# Designing a minibinder against a methyl-accepting chemotaxis protein

The target is a methyl-accepting chemotaxis protein from *Plebeiobacterium sediminum*, possibly a single domain of it.

Target sequence: MLDIFKDLRTEFSELETTIAQQTKLIEKFEKIANTIHKVSDRTNMLAINASIEATRAGKAGLGFNVVANEVLKLAENTTKETVKIKDNTNEIKQYFTYTEKKLNQSTTKFTQASKLYLKVSGAIDEMNDAIQELNKKTMDFANNESQTLKKNSFKDVDEKEILV

The binder is a 70-residue minibinder that starts as: SPSFEEPADGPFSDEFIDFLADLLGIPEELREDFRALMKWIAQDIRKDLGDDGDEAIREIFLTIAVLARR

Modelled complex:
């Protein structure tokens, strides 16, 4: 029984560690998504500026302006996708936080149950010791009564021998 | 061509930029313009990420190209 409590305690500890590791990984992923978003915003601004310069160059800038507009579309689509990624990441983080809370609550309840089991087990052991001591005293009392009866019988025989 | 200069050293090799151009479908006649623009953008972003960030810049732009095709 005590080995089962140890095993479950170990399993809870491993689960807590796993959730913490998963939380760290999702936080790193969130930082990566944020960096991509910022680079995309900068790329958007630079593409707009490039398009303005291409327009000022007239015919010489026509090809460059096409490229600048394509890069602008790239940046806009990337920004939209990184917003979706950030939203999903936040939802996952909330789920891990809730799971960790429930695991901590379960660990506390398990610890309380384990303590109670040990107290009850100890009380049962004390009761068994007391019962064994009572049995020994009962047997000692019975032996003393038997010895007392033997002595009284011997006194009766001695009195009859004197009278005759 | 516009006043954009190709930087001598930056995060992107010509081979990497050509790979991005293929992925994005940039026509061959616009490749030189695309190269100049991408090198200029990468150099500007390098100011924020520092010299140690060149690999990260390359990985970010590969990711951007993949996301943009979706």
């Amino acid at each position: 029984m005590l080995d089962i409590f140890k095993d479950l305690r170990t399993e809870f500890s491993e689960l807590e560690t796993t959730i913490a590791q998963q939380t760290k990984l999702i936080e790193k992923f969130e930082k990566i998504a944020n960096t991509i978003h910022k680079v995309s915003d900068r790329t958007n601004m630079l593409a707009i500026n490039a398009s303005i310069e291409a327009t000022r160059a007239g015919k010489a800038g026509l090809g460059f302006n096409v490229v600048a507009n394509e890069v602008l579309k790239l940046a806009e689509n990337t920004t939209k996708e990184t917003v979706k990624i950030k939203d999903n990441t936040n939802e996952i983080k909330q789920y891990f936080t809730y799971t960790e809370k429930k695991l901590n609550q379960s660990t506390t309840k398990f610890t309380q149950a384990s303590k109670l089991y040990l107290k009850v087990s100890g009380a049962i052991d004390e009761m068994n010791d007391a019962i064994q001591e009572l049995n020994k005293k009962t047997m000692d009392f019975a032996n003393n009564e038997s010895q007392t009866l033997k002595k009284n019988s011997f006194k009766d025989v001695d009195e009859k021998e004197i009278l005759v | 061509s516009p006043s954009f200069e190709e930087p001598a050293d930056g995060p992107f090799s010509d081979e990497f930029i050509d790979f991005l151009a293929d992925l994005l479908g940039i026509p061959e006649e616009l490749r030189e313009d695309f190269r100049a623009l991408m090198k200029w953008i990468a150099q500007d972003i390098r100011k924020d990420l520092g010299d140690d960030g060149d690999e990260a810049i390359r990985e970010i732009f590969l990711t951007i190209a993949v996301l943009a095709r979706r």

The target site spans two helical stretches, Thr35 to Ala50 and Gly63 to Ile85. It combines nonpolar residues such as Val39, Leu46, Phe64, Val67 and Leu74 with several threonines and the charged Arg42, Glu70 and Glu81. All structures and binding effects here are computed predictions, not experimental measurements.

## Round 1: L30Y + R58Q + A68S + R70L

L30Y + R58Q + A68S + R70L is predicted to bind much more tightly than the starting design and becomes the running best. In a binder loop, Tyr30 meets the target's Gly63, Val66 and Val67, as leucine does. Its ring may better cover the space beside the glycine, though no substitution is tested alone.

On binder helix 3, Ser68 keeps alanine's contact with target Leu74, and position 58 still has no steady partner. The terminal residue 70 only grazes target Glu81 either way. Binder Phe4 and Ile60 lose target Ala50 and Ile36, respectively.

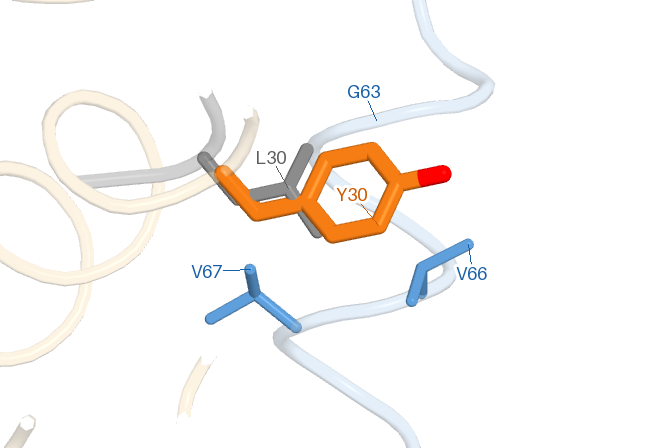
L30Y beside target Gly63, Val66 and Val67, with the old side chain gray, the new one orange and target residues blue. The close-ups each come from a single predicted structure, whose polar contacts are dashed; the text follows the consensus of the predictions, so the two can differ.

## Round 2: T63L + I64L + S68A

With T63L + I64L + S68A, predicted affinity decreases, and the set is dropped. On helix 3, Leu63 has less contact with target Ile36 than threonine does. Leu64 still reaches target Leu74 and Thr78 but loses a backbone hydrogen bond to the latter, while position 68 stays against Leu74. These losses may outweigh new contacts from binder Pro2 and Ile60 to target Phe64 and Ile36.

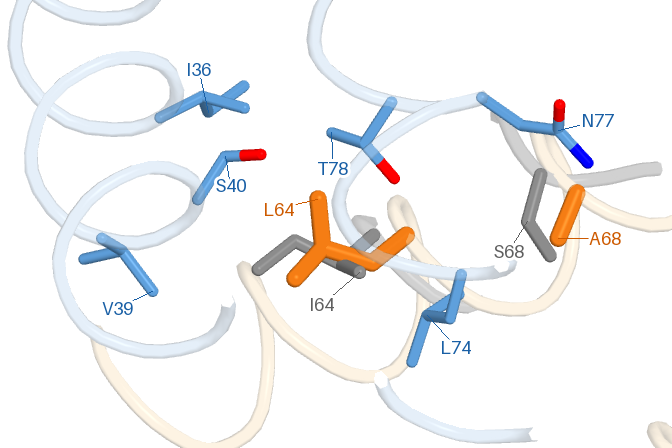
I64L + S68A near target Ile36, Val39, Leu74 and Thr78.

## Round 3: D33F

D33F scores far below the running best and is discarded. Asp33, on binder helix 2, lies against target Gly63, Phe64 and Val67, whereas phenylalanine misses Val67. Farther away, binder Ile64 loses its backbone hydrogen bond to target Thr78, although Ile60 gains target Ile36. A bulky ring may fit poorly here and shift the binder.

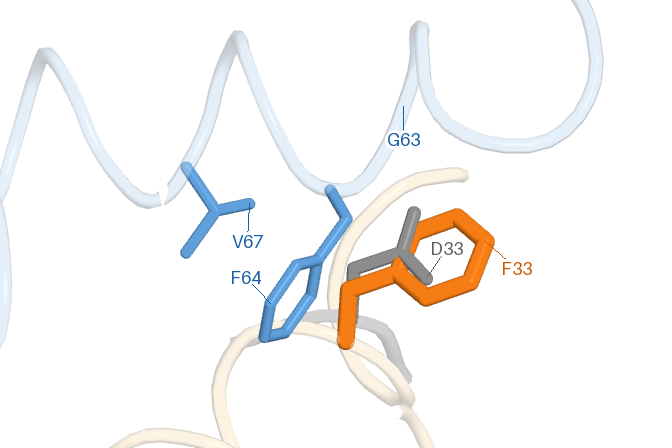
D33F with target Gly63, Phe64 and Val67.

## Round 4: L67R

Predicted affinity decreases sharply with L67R, so leucine stays. Leu67, on binder helix 3, rests against target Ile85, and the arginine variant cannot be placed reliably on the target. A likely cause is the introduction of a charge into a nonpolar contact.

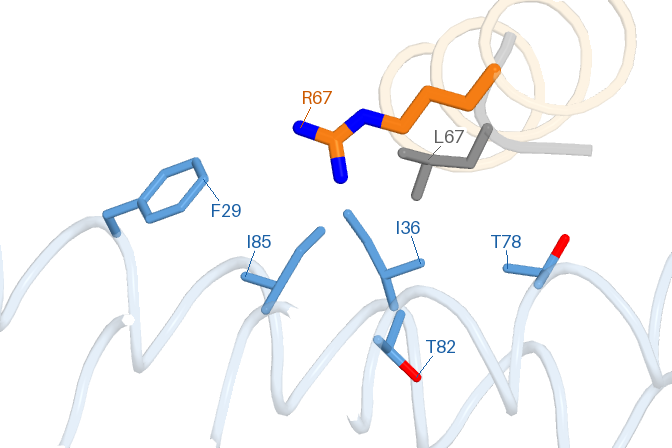
L67R overlaid on the earlier design's pose, near target Ile36, Thr82 and Ile85.

## Round 5: L24W + Y30L + I41E + T63Y

L24W + Y30L + I41E + T63Y is predicted to bind far more weakly and is not kept. Its position on the target is uncertain, so only the old contacts offer clues. Larger rings replace the binder residues facing target Leu74 and Ile36, the loop tyrosine by target Gly63 reverts, and a charge replaces the isoleucine against target Thr43 and Leu46. Burying that charge could be costly, but any of the four may contribute.

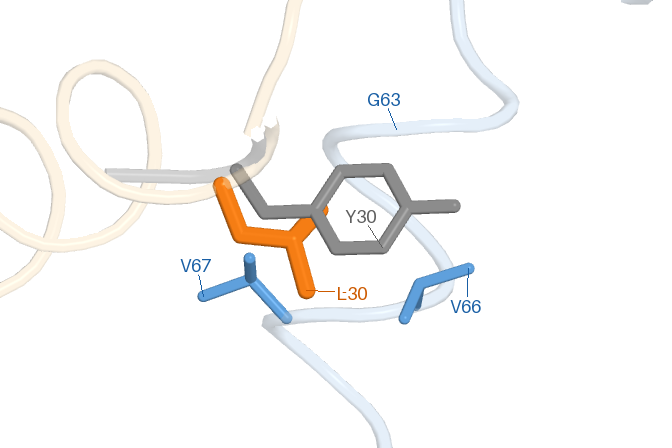
Y30L overlaid on the earlier design's pose, beside target Gly63, Val66 and Val67.

## Round 6: I41V

I41V causes a large decrease in predicted affinity and is set aside. On binder helix 2, Ile41 spans target Thr43 and Leu46, while valine reaches only Leu46. Both side chains are nonpolar and branched, differing by one carbon, so reach appears to matter here.

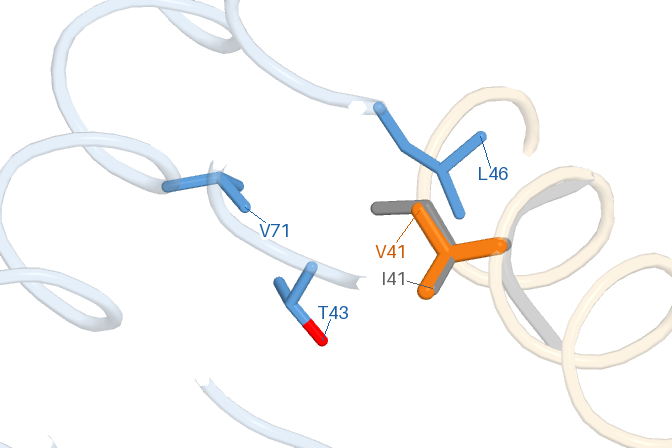
I41V with target Thr43, Leu46 and Val71.

## Round 7: D44Q

D44Q scores above the running best and replaces it. This helix 2 position keeps its contact with target Leu46 but gives up a salt bridge to target Arg42, and binder Phe4 regains target Ala50. A neutral amide may sit more comfortably beside leucine than a carboxylate does. Exposed salt bridges also often add little, because water competes for both charges.

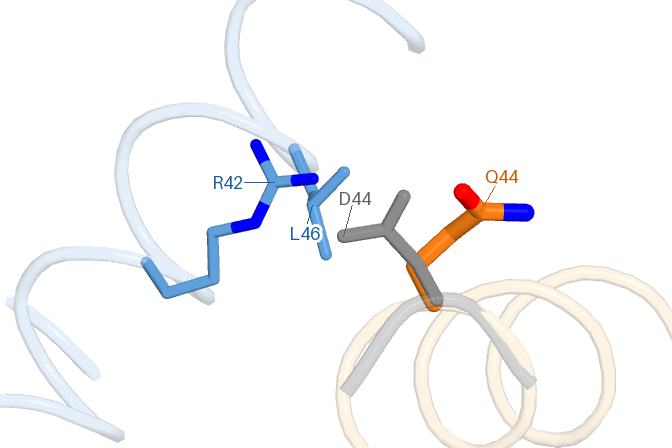
D44Q beside target Arg42 and Leu46.

## Round 8: L20M + A36E + I64M

Predicted affinity increases with L20M + A36E + I64M, and all three are carried forward. On binder helix 3, Met64 trades target Val39 for Ser40 and Thr43 while keeping Leu74, Thr78 and the backbone hydrogen bond. Binder Met20 (helix 1) and Glu36 (helix 2) brush target Leu74 and Phe64, respectively, where their predecessors have no steady contact.

Elsewhere, binder Asp33 gains target Val67, while binder Phe34, Leu67 and Leu70 lose contact with target Val71, Thr78 and Glu81. The flexible Met64 may fit better between the two target stretches, although its contribution is not isolated.

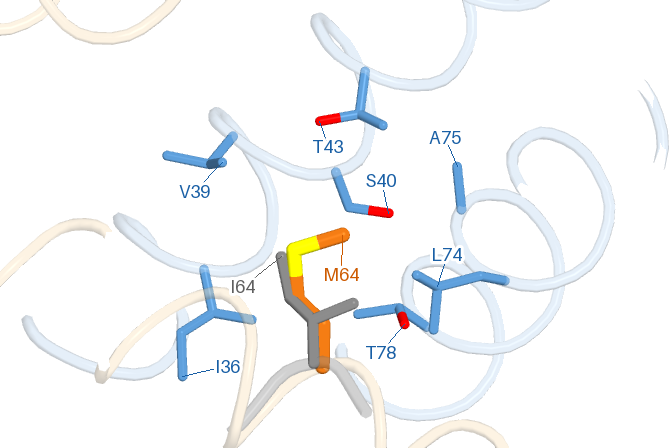
I64M among target Val39, Ser40, Thr43, Leu74 and Thr78.

## Round 9: I26M + Q44L + L67V

I26M + Q44L + L67V is predicted to bind more weakly, so the running best stands. In the binder loop, Met26 keeps target Glu70 but loses Val67. The shorter binder Val67 keeps target Glu81 but loses Ile85, and binder Met64 loses target Leu74. Position 44 still meets target Leu46. Reduced nonpolar contact plausibly explains the decline.

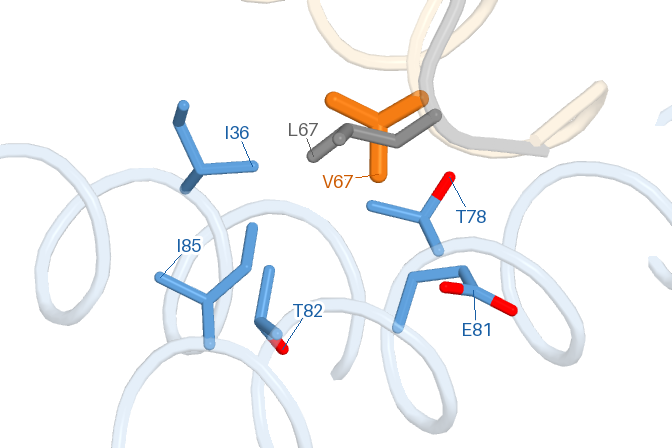
L67V near target Thr78, Glu81 and Ile85.

## Round 10: L37Y

L37Y scores below the running best and is not adopted. On helix 2, tyrosine retains leucine's contacts with target Phe64, Val67, Ala68 and Val71, adds Ala50, and hydrogen-bonds to the backbone of target Leu46 and Ala47. However, binder Ile26 and Asp33 lose target Val67, and binder Ile41 loses target Thr43. The larger ring seems to gain its contacts at its neighbours' expense.

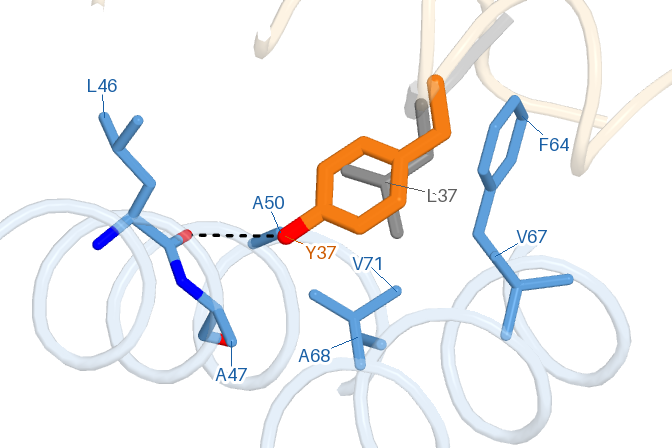
L37Y among target Leu46, Ala47, Ala50, Phe64 and Val67.

## Round 11: I45V

I45V leaves predicted affinity about unchanged, and isoleucine is retained. Valine at this helix 2 position keeps target Val39 but loses Arg42 and Leu46, while binder Glu36 and Leu70 settle against target Phe64 and Glu81. Either these gains compensate or the lost contacts matter little, in contrast to the same shortening at position 41.

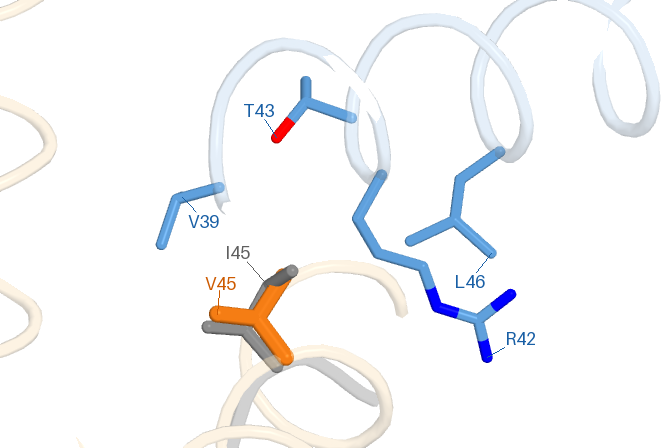
I45V with target Val39, Arg42, Thr43 and Leu46.

## Round 12: I41V + I60M + L67R + S68E

With I41V + I60M + L67R + S68E, predicted affinity decreases steeply, and none is kept. No reliable complex emerges. I41V and L67R are each strongly unfavourable alone and probably contribute here. That obscures the effects of changing binder Ile60, against target Val39, and binder Ser68, against target Leu74.

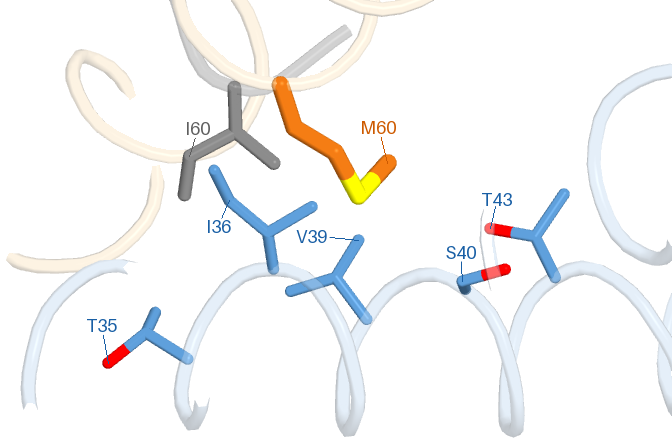
I60M overlaid on the earlier design's pose, near target Thr35, Ile36 and Val39.

## Round 13: P2R + I26L + I41L + F61H

P2R + I26L + I41L + F61H scores far below the running best and is dropped. Beforehand, binder loop residue Pro2 meets target Phe64, and Ile26 meets target Val67 and Glu70. Binder Ile41 and Phe61 together cover target Val39, Thr43 and Leu46. Added polarity or altered branching could disturb these contacts, but the variant's placement is too uncertain to tell.

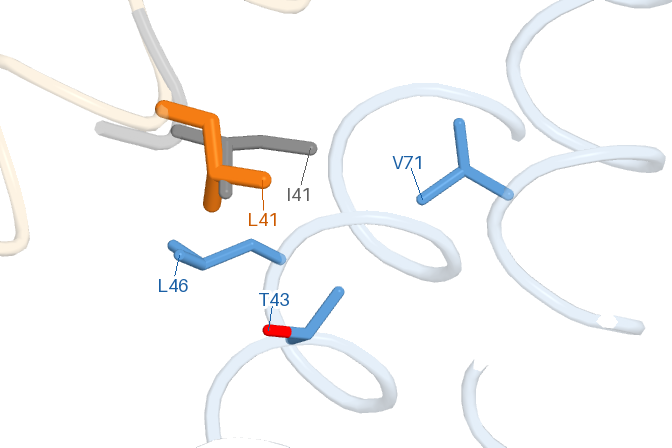
I41L overlaid on the earlier design's pose, with target Thr43, Leu46 and Val71.

## Round 14: D33E + I45V + R46A

D33E + I45V + R46A, all on helix 2, scores about level with the running best, which stays. Glu33 preserves aspartate's charge and its contacts with target Gly63, Phe64 and Val67. Val45 again reaches only target Val39, and binder position 46 has no steady partner either way. Binder Phe34 regains target Val71, without evident net benefit.

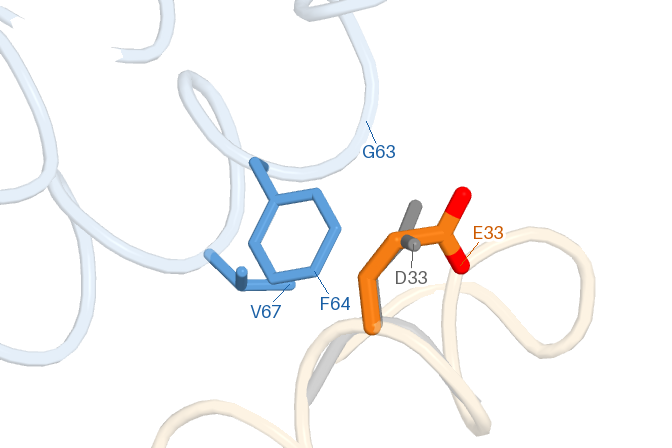
D33E beside target Gly63, Phe64 and Val67.

## Round 15: F34I + E36A + F61M + L67K

F34I + E36A + F61M + L67K is predicted to bind much more weakly and is discarded. The new contacts cannot be modelled with confidence. The binder gives up one ring against target Val67, another against Val39 and Thr43, and a glutamate that skims Phe64. Lysine also puts a charge where leucine meets target Glu81 and Ile85, possibly echoing L67R.

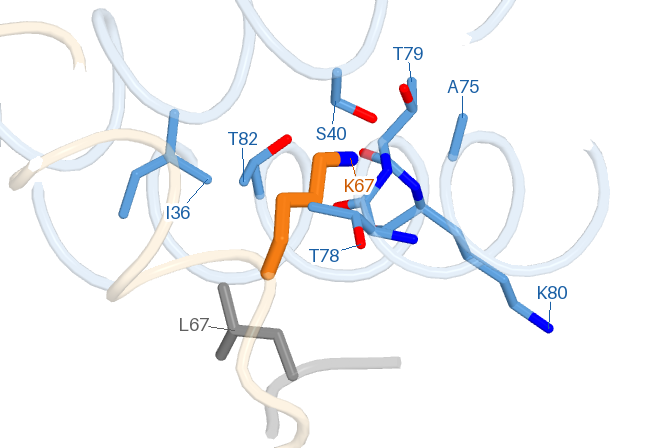
L67K overlaid on the earlier design's pose, near target Ile36, Thr78 and Thr82.

## Round 16: L70Q

Predicted affinity holds roughly steady with L70Q, which is not carried forward. Glutamine at the binder's end makes fuller contact with target Glu81 than leucine does, and binder Phe34 regains target Val71. A chain end may be too mobile for its contact to add much.

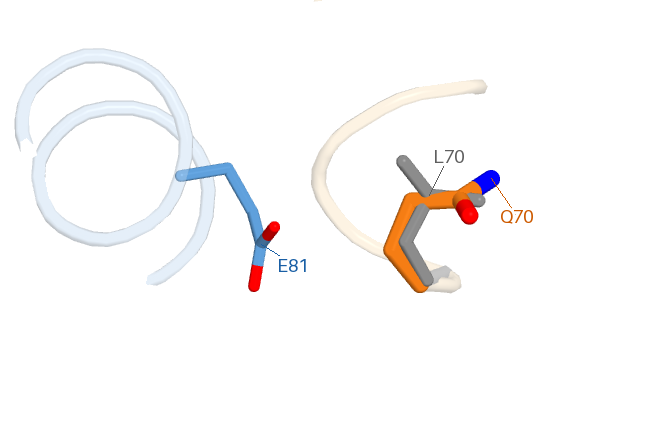
L70Q beside target Glu81.

## The resulting design

The overall best comes from round 8 and is predicted to bind much more tightly than the start, with a confidently modelled interface. It carries L20M + L30Y + A36E + D44Q + R58Q + I64M + A68S + R70L.

Final sequence: SPSFEEPADGPFSDEFIDFMADLLGIPEEYREDFRELMKWIAQQIRKDLGDDGDEAIQEIFLTMAVLSRL

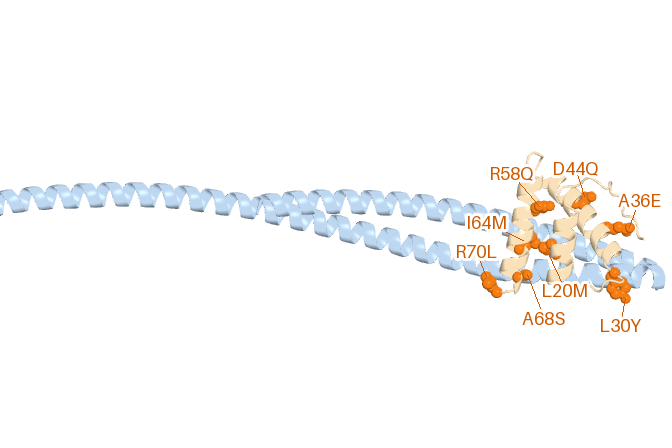
The whole final complex, with the target pale blue, the binder pale orange and side chains that differ from the start as orange spheres.

## What this target wants from a binder

The predictions favour closely fitted nonpolar side chains: binder Leu37 against target Phe64, Val67, Ala68 and Val71, binder Ile41 across target Thr43 and Leu46, and binder Leu67 against target Ile85. Binder Tyr30 and Met64 belong to favourable combinations, and Ile26, Phe34 and Phe61 are replaced only in unfavourable ones, so their individual value is less certain.

Around this core, the predictions favour neutral glutamine over aspartate at binder position 44, with binder Asp48 still pairing with target Arg42. Either acidic residue appears to suit binder position 33, while 45 tolerates valine and 70 tolerates glutamine. The substitutions to avoid are a positive charge at 67, a shorter side chain at 41, and bulky rings at 33 or 37, even when a ring adds contacts of its own.